# Nanobody swaps against a bacterial SET domain lysine methyltransferase

Target, a bacterial SET domain-containing protein-lysine N-methyltransferase: MALIVKKSQLPNAGKGLYTSTPIKKGAQVIEYLGEIINWKEYEKRVLENKDGYLFFINNKICIDAFPTPQHKARYANDAAGLSRVKGLKNNCDYEIVGKKCFIVSRRDIEAGEEIFVNYTKEYWDCVRYNIKHGFNKK

Starting nanobody: QVQLQESGGGLVQAGGSLRLSCTTSGFTFGPTLVSWFRQAPGEEREFVGRIIPSYDDTRYADSVKGRFTISRDNAKNTFYLQMNSLKTEDTAVYYCAAAAGLSLRLYWGQGTQVTVSS

Numbering is sequential along each chain and follows no antibody scheme. The site on the target comprised a helical stretch from W39 to L47, strand residues around F55 and F56, nearby Y94 and I96, and a second helical stretch from K121 to N130. The nanobody's CDR3 touched all of these regions, while CDR2 lay against target W39, E43 and N59, and framework residues covered target V46 and L47.

All structures and outcomes were computed, and none was confirmed by experiment. Each mutant was built on and compared with the template, meaning the best design up to that point.

## CDR contacts with the two helices and target N59

Mutant 1 combined L33->V in CDR1 with L106->I in CDR3 and was a better predicted binder than the starting design. The shorter V33 kept target W39 but no longer reached Y42. I106, like the leucine, rested on target V46 and made backbone hydrogen bonds to D51 and N130. Elsewhere, binder R50 gained a salt bridge to target E43, which may have outweighed some lost packing. Both swaps were carried forward.

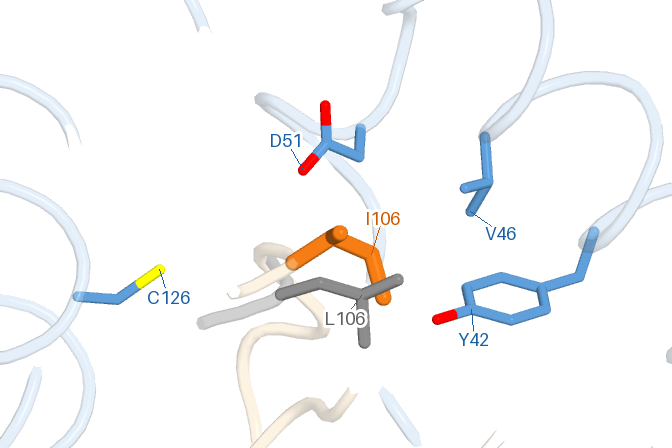
L106->I beside target Y42, V46 and D51, with the old side chain in gray, the new one in orange and target residues in blue. The close-ups each come from a single predicted structure, whose polar contacts are dashed; the text goes by what most predictions agree on, which may be fewer bonds.

Mutant 2, Y55->F with A100->E, was far inferior to the template by the score. Binder Y55 had lain against target N58 and N59, and A100 against target E122. The mutant could not be placed reliably, so there were no new contacts to interpret. A glutamate next to target E122 could have been repelled, but the loss of the tyrosine hydroxyl may also have mattered.

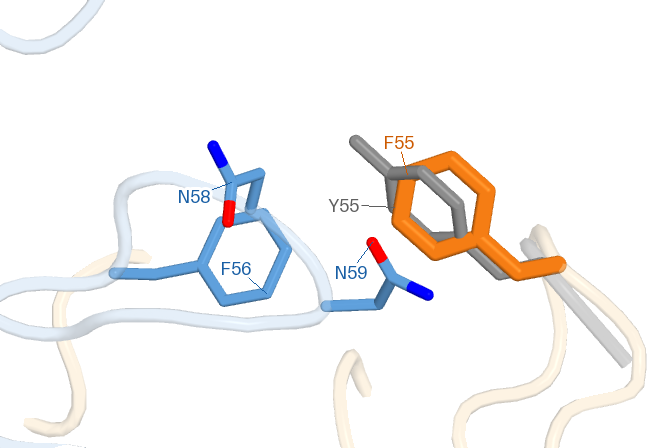
Y55->F near target F56, N58 and N59, with the mutant laid onto the template's pose.

Mutant 3 paired Y55->G with R105->N and was predicted to be strongly deleterious. Glycine left position 55 without a lasting contact, and neighbouring binder D57 lost its hold on target N59. N105 still touched target Y123 and C126 but lacked the arginine's hydrogen bond to Y123. The ring at 55 plausibly braced this edge of CDR2, although its effect was not isolated.

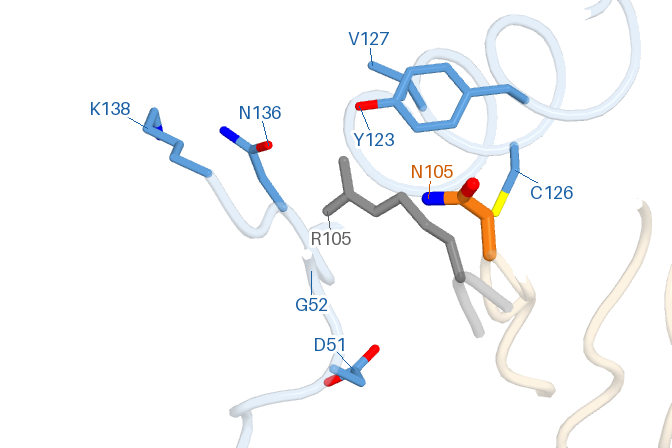
R105->N with target D51, Y123, C126 and K138.

## Target E43 and the surface around Y123

With R50->K and S103->D, mutant 4 was a poorer predicted binder. K50 preserved the salt bridge to target E43 and added packing against W39 and E43, while D103 touched target Y123 as the serine had. These contacts did not account for the decline. One possibility was the cost of stripping water from a carboxylate among aromatic rings.

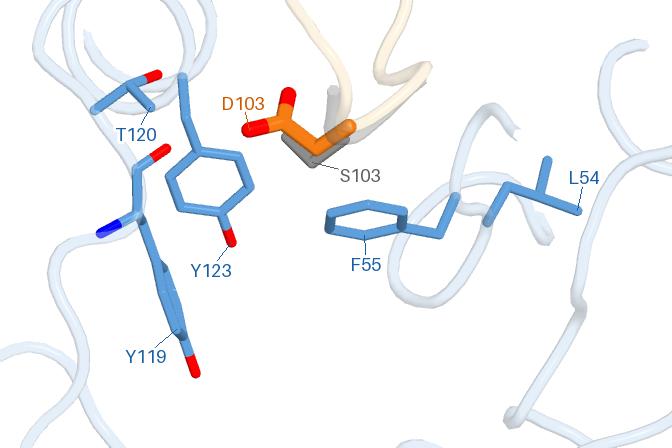
S103->D among target L54, F55, Y119 and Y123.

Mutant 5 carried R50->H alongside S103->D and was also inferior by the score. H50 leaned on target W39 and hydrogen-bonded to E43 in place of the arginine's salt bridge, and D103 again met only target Y123. Suspicion fell on the aspartate shared with mutant 4, but both mutants had also given up R50.

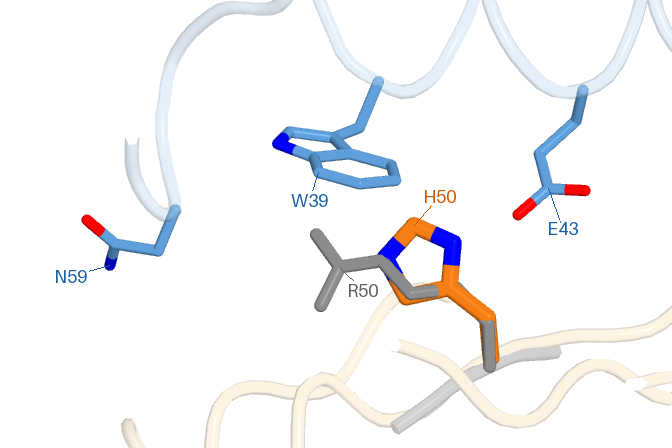
R50->H with target W39, E43 and N59.

In mutant 6, A99->Y and R105->K were together predicted to be deleterious. Y99 settled against target Y42, which the alanine had only grazed. K105 stayed on target Y123 and C126 without the hydrogen bond to Y123. Binder framework residues F37 and W108 both came away from target V46, suggesting that the bulky tyrosine disturbed the packing around it.

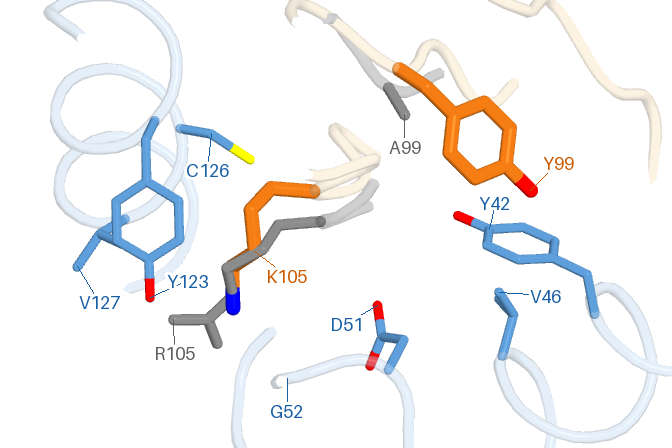
A99->Y and R105->K with target Y42, V46, Y123 and C126.

Mutant 7, R59->E with S103->Y, was predicted to be neutral, and the template stayed as it was. Where the serine had touched only target Y123, Y103 also reached F55, Y94 and Y119 and hydrogen-bonded to Y94. E59, however, lost the arginine's salt bridge to target E43 and its contact with K40. A gain in the aromatic cluster may have been cancelled by placing an acid near target E43.

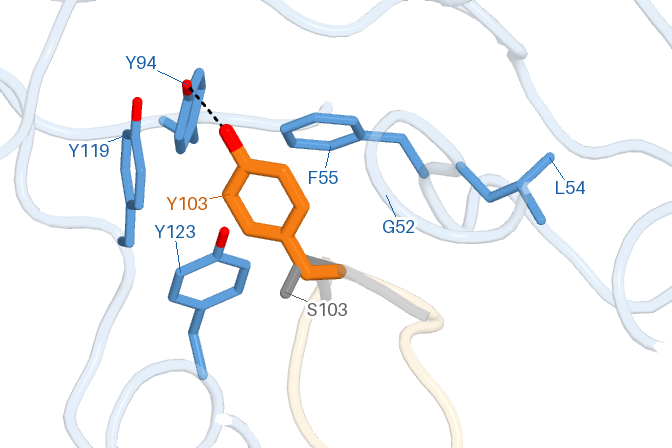
S103->Y among target F55, Y94, Y119 and Y123.

## CDR3 along the target strand and aromatic cluster

Mutant 8 introduced L102->W and L104->Y and was a much poorer predicted binder. In the template, the backbones of L102 and L104 paired with those of target F56 and L54, respectively. The L104 side chain sat among target W39, Y42, L54, F55, F56 and C62. No dependable binding arrangement emerged for the mutant, possibly because two large rings overfilled a surface that fitted leucines.

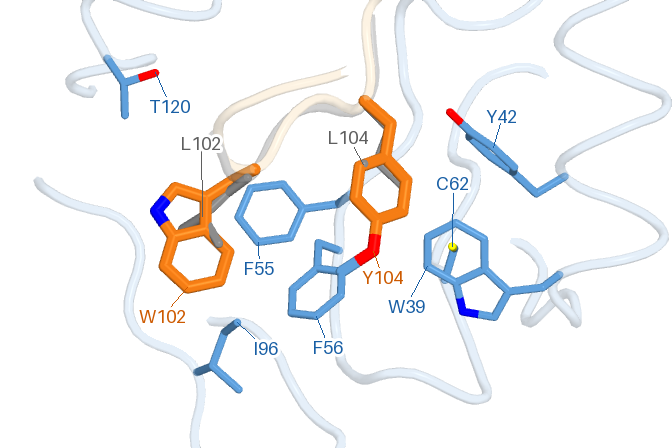
L102->W and L104->Y with target W39, Y42, F55, F56 and I96.

Mutant 9, carrying D57->V and G101->M, was inferior to the template by the score. Valine could not replace the aspartate's hydrogen bond to target N59 and only brushed that residue. M101 made fuller contact with target E122 than the glycine had. The lost polar bond or the loss of glycine's backbone freedom could each have been responsible.

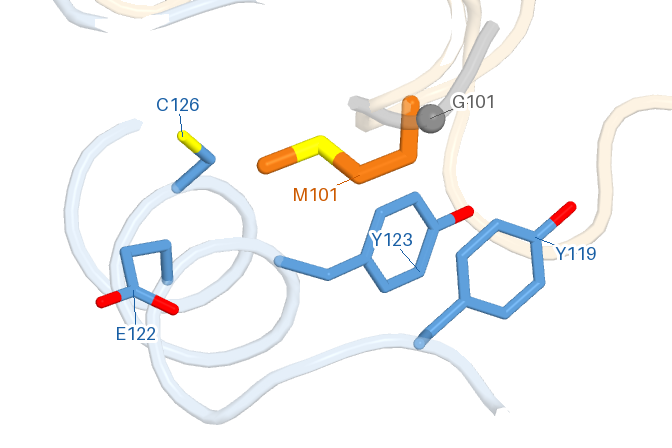
G101->M near target Y119, E122 and Y123, with the old binder laid onto the new pose.

Mutant 10 joined S103->N to the reversion I106->L and was level with the template by the score, so neither swap was kept. N103, like the serine, reached only target Y123. L106 retained target V46 and the backbone bond to N130 but lost the one to D51. Binder T28 gained a hydrogen bond to target E122, while R105 lost its own to target Y123. Position 106 seemed to accept either isomer.

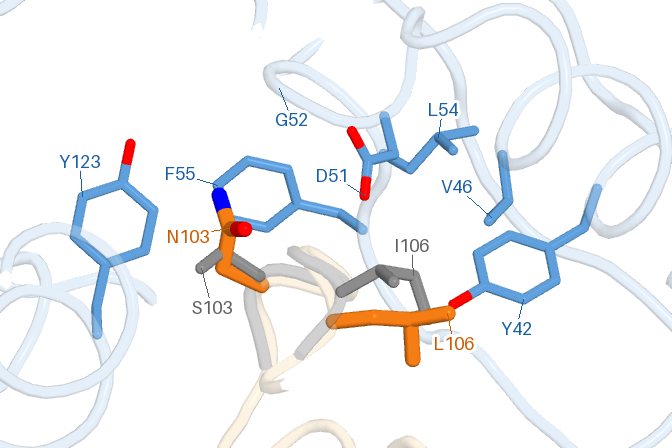
S103->N and I106->L with target V46, D51, F55 and Y123.

In mutant 11, S103->R and R105->K were predicted to be beneficial, and both entered the template. R103 extended beyond target Y123 to F55, Y94 and Y119, hydrogen-bonding to Y94 and the backbone of G52. Arginine suits such a site because its flat, charged tip can lie against rings while donating hydrogen bonds. K105 traded the hydrogen bond to target Y123 for a salt bridge to D51, and the close approach to like-charged target K138 disappeared. That bridge had not formed in mutant 6, so the lysine's value may have depended on its neighbours.

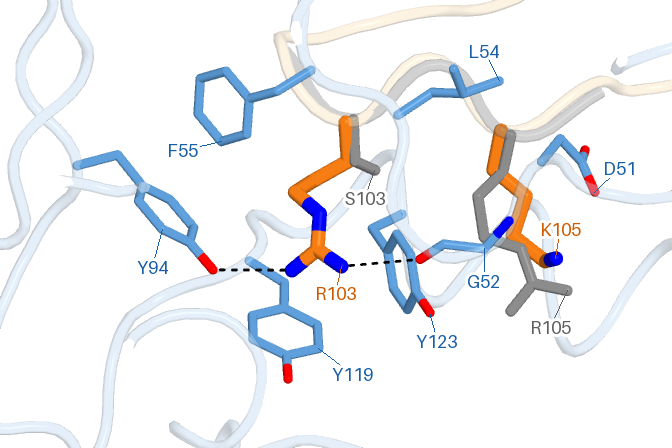
S103->R and R105->K with target D51, G52, F55, Y94, Y119 and Y123.

Mutant 12, D57->S with L104->Y, was a poorer predicted binder than this new template. S57 lost the hydrogen bond and packing with target N59. Y104 made backbone bonds to target G52 and L54 but packed only against L54 and F56, giving up W39, Y42, F55 and C62. Tyrosine apparently did not fit the leucine's pocket, consistent with mutant 8, though it was never tested alone.

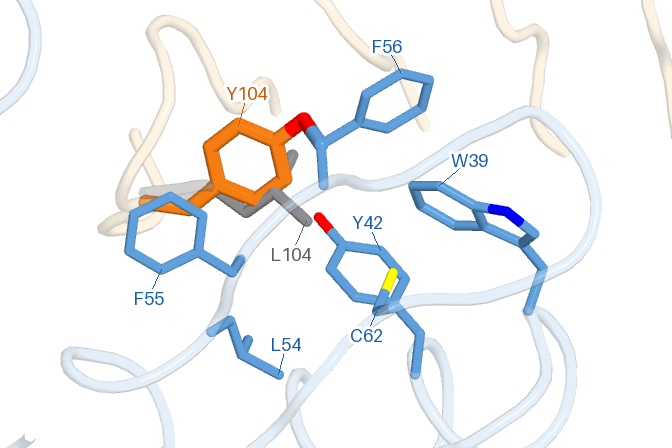
L104->Y with target W39, Y42, L54, F55, F56 and C62.

## CDR2 and CDR3 around target W39, F56 and E122

Mutant 13 combined I52->L with L102->M and was predicted to be neutral, leaving the template unchanged. L52 met target W39 and N59 as the isoleucine had. M102 kept the backbone bond to target F56 and the packing on F55 and I96, while its side chain exchanged F56 for Y94. Both positions appeared to tolerate a nonpolar residue of similar size.

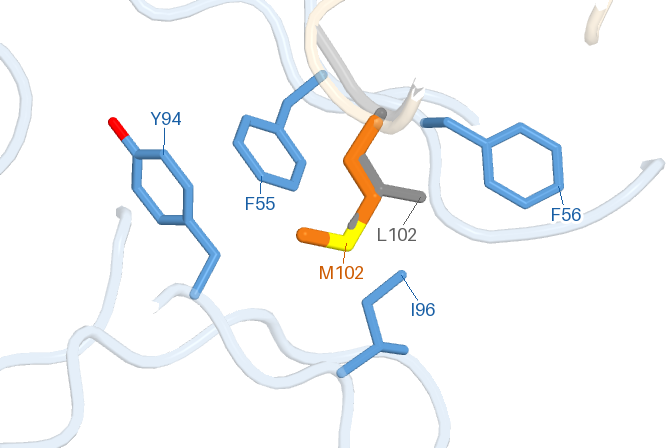
L102->M with target F55, F56, Y94 and I96.

With R103->Y and L104->I, mutant 14 was inferior by the score. Y103 held the same four target rings and the hydrogen bond to Y94, but lost the arginine's bond to target G52. Binder K105 also lost its salt bridge to target D51. I104 touched the same pocket residues as the leucine, with a backbone bond to target L54 instead of Y42. The missing polar contacts offered one explanation, and a less comfortable fit of the beta-branched isoleucine another.

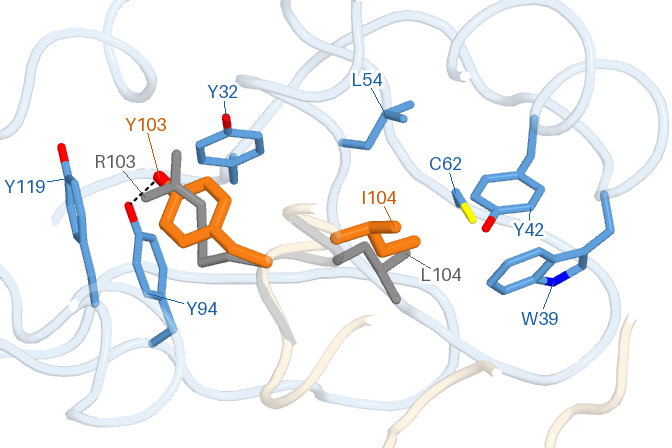
R103->Y and L104->I with target W39, Y42, L54, Y94 and Y119.

Mutant 15, I52->V with R59->L, was about as good a predicted binder as the template and was not adopted. V52 kept target W39 and touched F56 in place of N59. L59 lay against target W39 and K40. Target E43 lost its salt bridges to binder positions 50 and 59 but gained a hydrogen bond from binder S35, which, with the new packing, may have compensated.

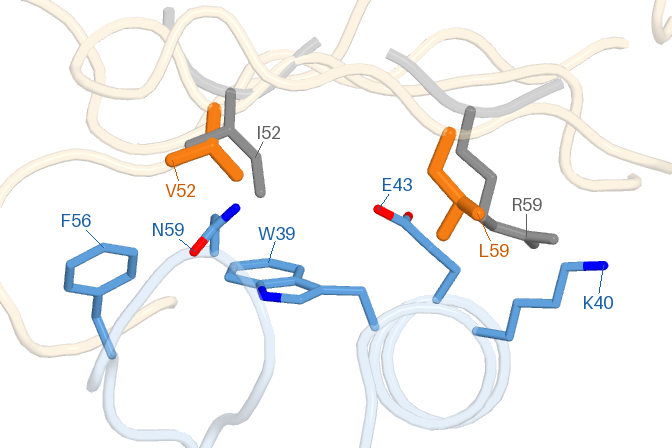
I52->V and R59->L with target W39, K40, E43, F56 and N59.

Mutant 16 paired A100->P with I106->L and was superior by the score, becoming the template. P100 touched target E122 as the alanine had. L106 kept target V46 and N130 but dropped the backbone bond to D51. Binder V2 gained contacts with target E122 and D125, while binder Y107 lost its hydrogen bonds to the backbone of target E122 and C126. Proline may have stiffened CDR3 in a useful shape. I106->L had been part of a neutral pair in mutant 10, which hinted at the proline without isolating it.

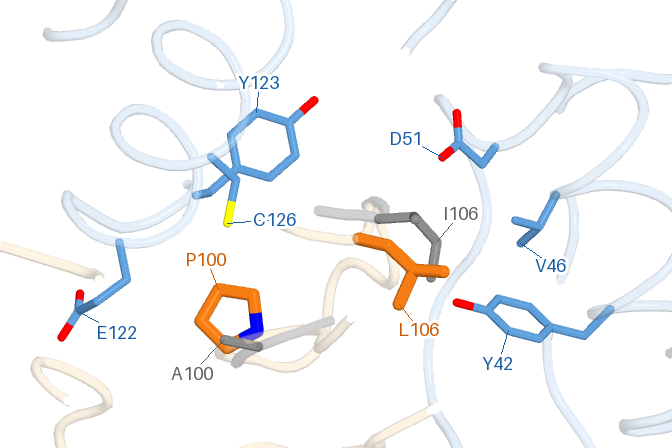
A100->P and I106->L with target V46, D51, E122 and C126.

## The whole interface

Mutant 16 was the best design overall and a far better predicted binder than the start. It retained L33->V, A100->P, S103->R and R105->K, with position 106 back at leucine.

Final nanobody: QVQLQESGGGLVQAGGSLRLSCTTSGFTFGPTVVSWFRQAPGEEREFVGRIIPSYDDTRYADSVKGRFTISRDNAKNTFYLQMNSLKTEDTAVYYCAAAPGLRLKLYWGQGTQVTVSS

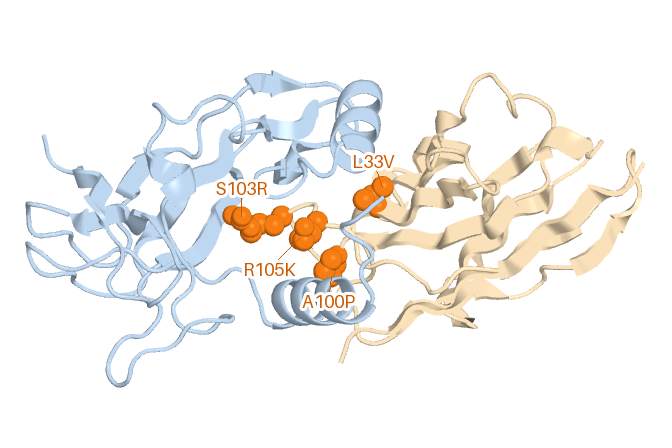
The whole final complex, with the target in pale blue, the binder in pale orange and side chains that differ from the start as orange spheres.

Because swaps came in pairs, preferences at single positions remained inferences. The predictions favored an interface centred on CDR3, with leucine at 104 in the pocket lined by target W39, Y42 and F56, and leucine or methionine at 102 along the target strand. At 103 they favored a long side chain able to reach the aromatic cluster and donate hydrogen bonds, especially arginine combined with lysine at 105 facing target D51. Proline suited 100, and either leucine or isoleucine covered target V46 from 106.

Around that core, the favored designs kept binder V33 on target W39, binder Y55 and D57 against target N59, and arginines at 50 and 59 facing target E43, although leucine at 59 was tolerated alongside valine at 52. The predictions argued against large aromatic rings at 99, 102 or 104, acidic residues at 100 or 103, and replacing binder R50, Y55 or D57.